Q: How does a binder grip a site where small hydrophobic side chains lie among charged and polar ones? The target is the bacterial molybdopterin synthase sulfur carrier subunit, and the binder is a nanobody.

Target: MRSRNMMVITAKFFATFREVVGTNNLEMHVDRRAVVSNIIDVLEQQYPAFEGRLRKLALVAVNETYVQRQQKLQPKDVVAFFPPVSGG

Starting nanobody: QVQLQESGGGLVQPGGSLRLSCAASGRSISNYNASWFRQAPGKEREFVAVAFSDGGLTFYADSVQGRFTVSRDDAKNTVYLQMNSLKPEDTAVYYCAIARRRSGDKIESYWGQGTQVTVSA

The two are predicted to dock like this:
């Protein structure tokens, strides 16, 4: 079976998000049509200790540029998740 | 409430194939992402594959990409995992799960009880 519709991205986790995952990097094989929100959905299900905080609170950067959750991903993208440092 | 029942597990030789089914009851799965996870003895539960509720998107763990195919039939309220080219390291209890974001930041999820897959010569 060929994986022509798949790509590899790297998810990076900082601060308390890294503590939930137990590592600072994960490689993920994702559909080439994937957006950031799809990544978040999978991570929330795999790591229930996020308790919705990754979706609700994360600041997300793709290749060091902050993005919104509808951001389309490209092969070899690095998607970084930071908890917010202040309320609001 | 949603209840999930996996089936199709069993003993298979390396290189063989199995097809897992997960029948949902109590609610339509059409608004949920549908996933497979597995847990081998002495290891933590790990993600295998997901079929998203919209667009037909799928994601796979590195260890199964190219060998496993997740699919869903929302009309039959059922999720599938086609497993080809099975290896001994695929031996695990396989769990079906569905999840969706609820209002606000809450995640609604349901898990099945699991089905055993054993890959052994």
């Amino acid at each position: 079976m060929r994986s022509r519709n798949m790509m590899v991205i790297t998810a990076k986790f900082f601060a308390t998000f890294r503590e939930v995952v137990g590592t600072n990097n994960l490689e993920m094989h994702v559909d080439r049509r994937a957006v950031v929100s799809n990544i978040i959905d999978v991570l929330e299900q795999q790591y229930p200790a996020f308790e919705g905080r990754l979706r609700k609170l994360a600041l997300v950067a793709v290749n060091e540029t902050y993005v919104q959750r509808q951001q389309k991903l490209q092969p070899k993208d690095v998607v970084a998740f930071f908890p917010p440092v202040s309320g609001g | 409430q949603v209840q999930l029942q996996e089936s199709g597990g069993g003993l298979v030789q390396p290189g063989g194939s199995l097809r897992l089914s997960c029948a949902a009851s109590g609610r339509s799965i059409s608004n949920y992402n549908a996933s497979w996870f597995r847990q081998a003895p002495g290891k933590e539960r790990e993600f295998v594959a997901v079929a998203f509720s919209d667009g037909g998107l799928t994601f796979y763990a590195d260890s199964v990409q190219g060998r496993f195919t997740v699919s869903r039939d929302d009309a039959k309220n059922t999720v599938y995992l086609q497993m080809n080219s099975l290896k001994p390291e695929d031996t695990a209890v396989y769990y079906c799960a569905i999840a969706r974001r609820r209002s606000g930041d809450k995640i609604e999820s349901y898990w099945g009880q699991g089905t055993q897959v054993t890959v052994s010569a």

A: It has to cover the hydrophobic parts without burying polar groups that lack partners. Every structure and outcome here is a prediction, with no measured affinity behind it. Numbering runs sequentially along each chain rather than by an antibody scheme.

Q: Call the best design so far the parent. What does the binder replacement Ala99Arg, in CDR3, do?

A: It is expected to help, and this mutant becomes the parent. Alanine hardly reaches the target's Gln45, whereas the long arginine lies against it, as binder Phe47 now does too. That coverage apparently outweighs losses elsewhere, including a backbone hydrogen bond between binder Thr58 and target Asp31.

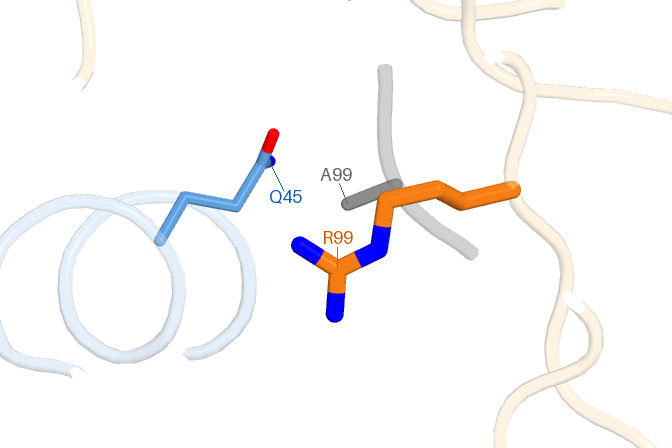
Ala99Arg beside Gln45, with the old side chain gray, the new one orange and target residues blue. Here and below, any dashes link polar atoms that lie close in one sampled model; the discussion ignores those that don't recur across predictions.

Q: And Ser35Asp, in CDR1?

A: This is computed to be very unfavorable. Serine hydrogen-bonds to target Gln45, while the aspartate mutant has no reliable placement. A charge may be costly to bury here.

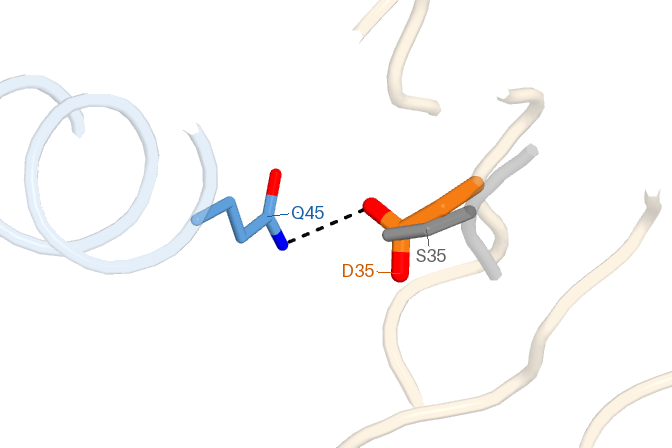
Ser35Asp with target Gln45.

Q: What about Phe59Met, in CDR2?

A: It is expected to hurt. The ring rests on target Val30, Ala34, Asn38, Ile39 and Val42, a largely hydrophobic patch. The slimmer methionine loses Ala34, and gains elsewhere, including a salt bridge from binder Asp105 to target Arg55, seem not to compensate.

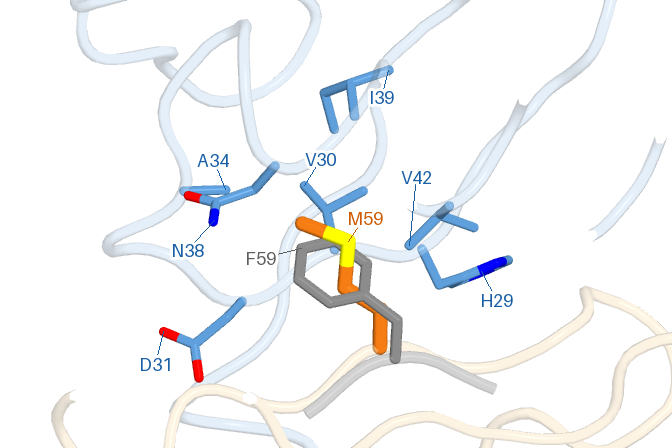
Phe59Met among target Val30, Ala34, Asn38, Ile39 and Val42.

Q: How does Phe59Arg fare?

A: The replacement is expected to hurt badly. The ring's contacts give way to an uncertain binding arrangement, plausibly because a charged group suits the valines and isoleucine poorly.

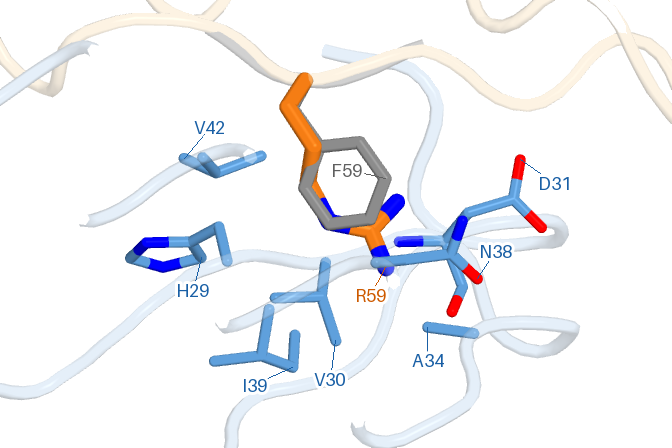
Phe59Arg laid onto the parent's pose, near target Val30, Ile39 and Val42.

Q: What follows from Asp105Glu, in CDR3?

A: It is computed to be about neutral, so the parent keeps aspartate. That residue grazes target Arg55 and Lys56. Glutamate carries the same charge farther out and leans on Lys56, but forms no salt bridge.

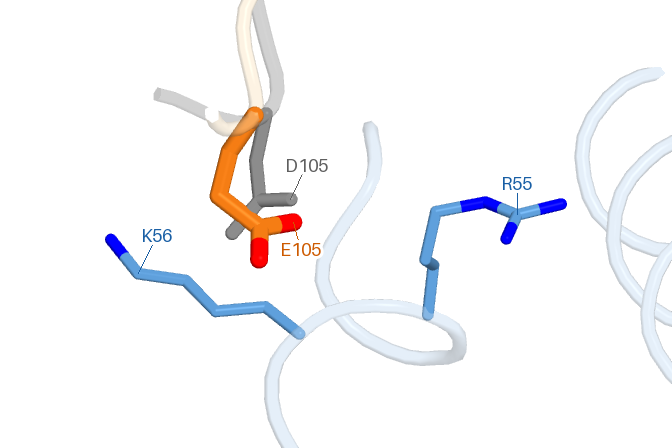
Asp105Glu near target Arg55 and Lys56.

Q: And Phe59Ile?

A: This mutant is computed to be unfavorable. Isoleucine keeps target Val30, Asn38 and Val42 but misses Ala34 and Ile39. Although binder Thr58 regains its backbone bond, the branched chain seems a poor substitute for a broad ring.

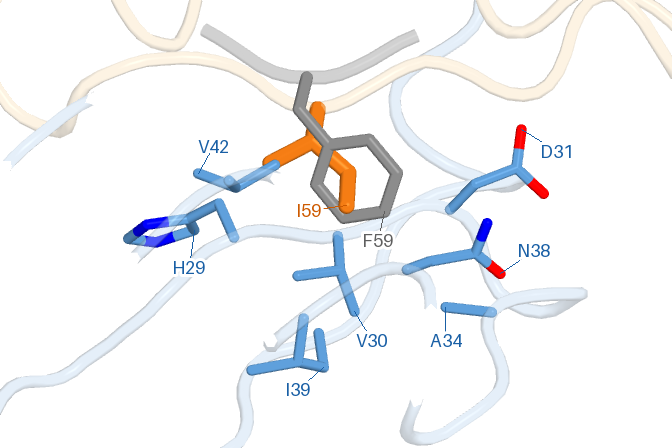
Phe59Ile among target Val30, Ala34, Asn38, Ile39 and Val42.

Q: What does Ser35Lys do?

A: Lysine is expected to hurt severely. In place of serine's hydrogen bond to target Gln45, there is no dependable model of the complex. Both charges fare poorly, suggesting that the position wants something small and neutral.

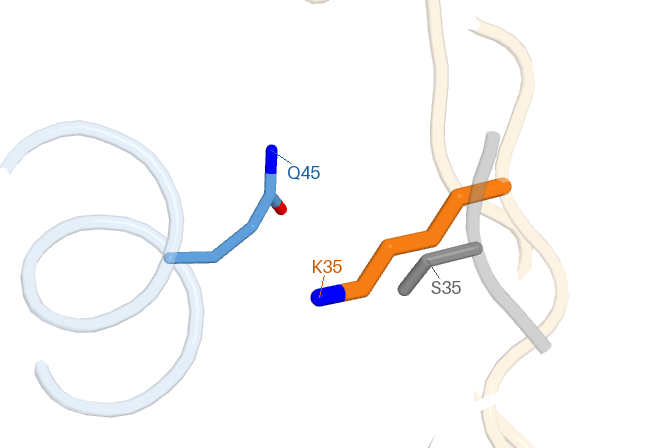
Ser35Lys with target Gln45.

Q: What about Val50Leu, in CDR2?

A: It is computed to be strongly unfavorable. Valine only brushes target Val42 and Gln45, and leucine presses against both. Meanwhile binder Phe59 leaves target Ala34 and Asn38 for Met28 and His29, so the added bulk may push the ring off its patch.

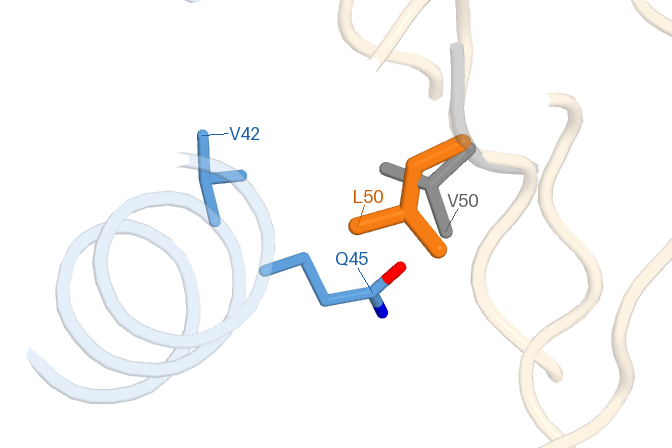
Val50Leu beside target Val42 and Gln45.

Q: And Phe52Lys, in the same loop?

A: This is expected to hurt greatly. Phenylalanine covers Asn38, Asp41 and Val42 on the target's helix, while the lysine mutant cannot be placed with confidence. Lysine could in principle pair with Asp41, but the ring's flat surface probably matters more.

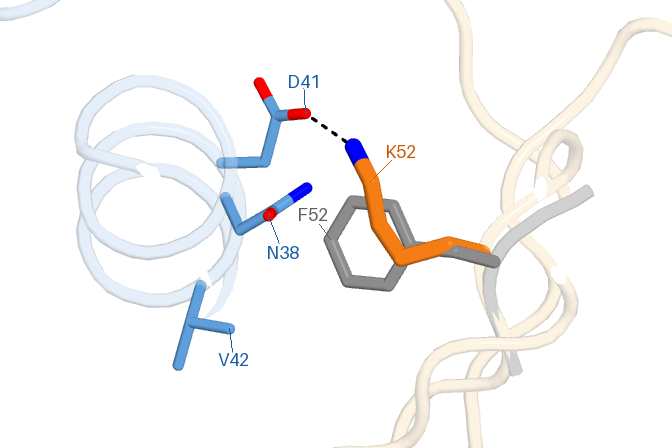
Phe52Lys near target Asn38, Asp41 and Val42.

Q: How does Gly55Thr fare?

A: The computed effect is very unfavorable. Glycine's backbone hydrogen-bonds to target Arg33, and with threonine no convincing complex emerges. The CDR2 turn may need a backbone shape that a branched residue resists.

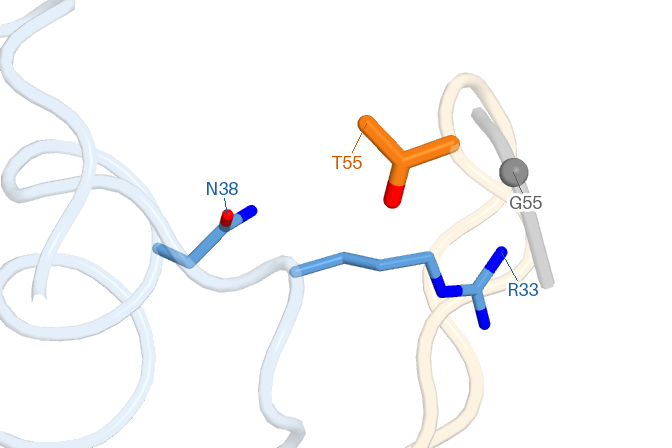
Gly55Thr near target Arg33 and Asn38.

Q: What happens with Leu57Tyr, in CDR2?

A: Tyrosine is expected to hurt. Leucine lies against target Asp31 and Arg33, whereas the ring only skims Val30, Asp31 and Val42, perhaps being too wide to fit. The binder shifts and finds some new contacts, but its Ser35 and Phe37 lose target Gln45, and its Phe52 loses Asn38.

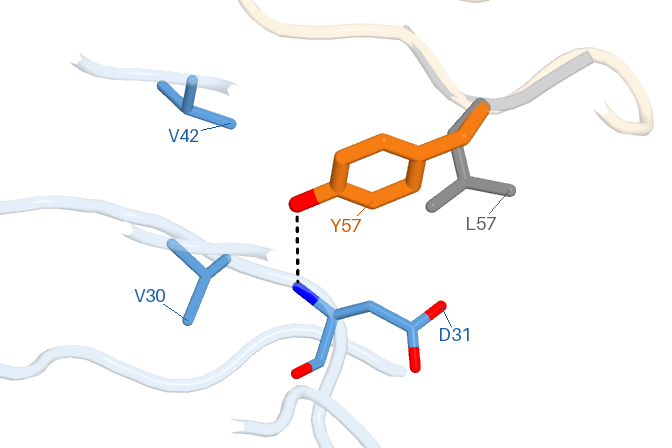
Leu57Tyr near target Val30, Asp31 and Val42, with the parent laid onto the new pose.

Q: And Thr58Asn, next door?

A: It is computed to be highly unfavorable. Threonine makes slight contact with target Asp31, and asparagine makes no consistent contact at all. The binder moves, losing the same Gln45 and Asn38 contacts. So light a touch hardly explains the penalty, though threonine may support the local backbone.

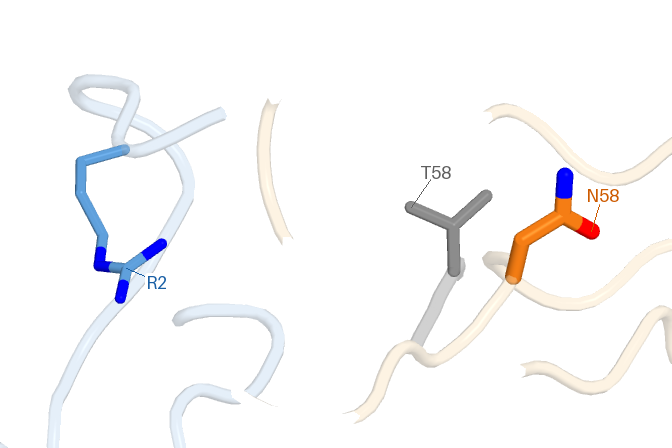
Thr58Asn with target Arg2.

Q: What about Phe59Val?

A: This replacement is expected to hurt a great deal, leaving the binding geometry unresolved. Valine is probably too short to span target Val30, Ala34, Ile39 and Val42 as the ring does.

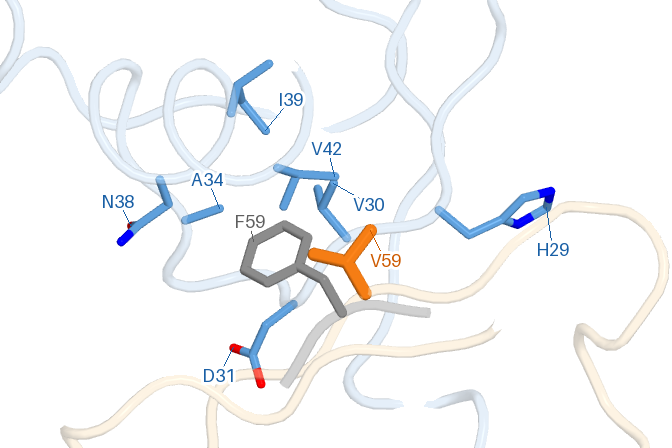
Phe59Val among target Val30, Ala34, Asn38, Ile39 and Val42.

Q: What does Leu57Lys do?

A: It is computed to be favorable, and the mutant, which retains Arg99, becomes the parent. Lysine keeps leucine's contacts with target Asp31 and Arg33, and adds hydrogen bonds to Asn38 and the Arg33 backbone. A slender chain with a donor at its tip seems to suit this polar edge. Binder Thr58 also gains a backbone hydrogen bond to target Asp31, while binder Asp105 and Ile107 engage target Arg55.

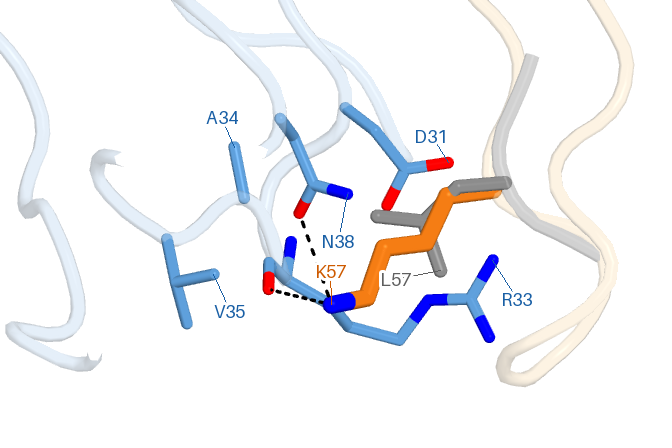
Leu57Lys among target Asp31, Arg33, Ala34, Val35 and Asn38.

Q: And Gly56Ser, in CDR2?

A: Serine is expected to hurt markedly. Glycine just reaches target Arg33, while serine has no stable target contact. The binder slides, its Ser35 and Phe37 leaving target Gln45 and its Phe52 leaving Asn38. This turn may depend on glycine's flexibility.

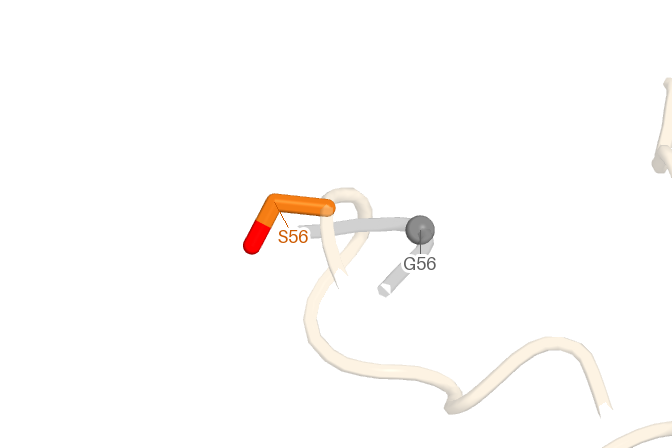
Gly56Ser, with the parent laid onto the new pose and no target residue close enough to draw.

Q: How does Phe59Leu fare?

A: It is computed to be very unfavorable. The parent's ring meets its usual patch plus target Asp31, but the leucine mutant has no trustworthy placement. Hydrophobicity alone appears insufficient, though the contacts do not explain why leucine is so poorly tolerated.

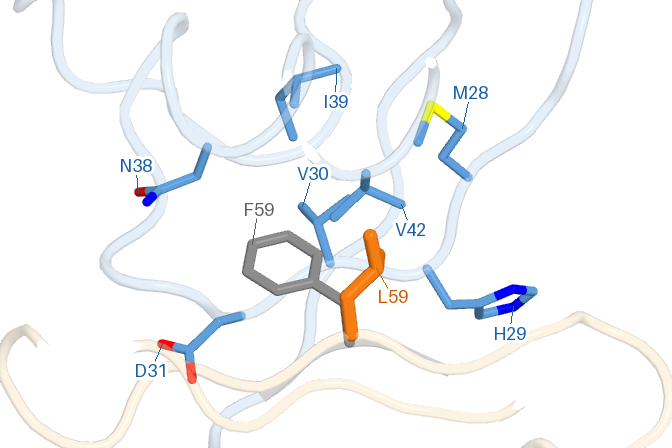
Phe59Leu laid onto the parent's pose, near target Val30, Asn38, Ile39 and Val42.

Q: Which design is best overall?

A: The one carrying Ala99Arg and Leu57Lys. It is predicted to be far better than the start, with moderate confidence in its interface.

Final nanobody: QVQLQESGGGLVQPGGSLRLSCAASGRSISNYNASWFRQAPGKEREFVAVAFSDGGKTFYADSVQGRFTVSRDDAKNTVYLQMNSLKPEDTAVYYCAIRRRRSGDKIESYWGQGTQVTVSA

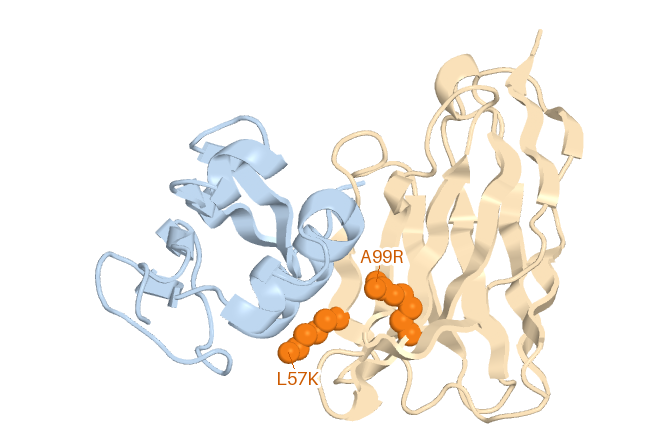
The whole final complex, with the target pale blue, the binder pale orange and the changed side chains as orange spheres.

Q: What does this target want from a binder?

A: The predictions favor aromatic rings at binder positions 59 and 52, one over the target's Val30, Ala34, Ile39 and Val42, the other along its Asn38, Asp41 and Val42. They favor lysine at 57, donating hydrogen bonds to target Asn38 and the Arg33 backbone. Target Gln45 is best served by a small, neutral serine at 35 and a long arginine at 99, with binder Phe37 and Phe47 alongside. Either acidic residue suits 105.

The predictions also favor keeping binder Gly55, Gly56 and Thr58. They argue against charges at 35, 52 or 59, nonaromatic substitutes at 59, extra bulk at 50 and tyrosine at 57.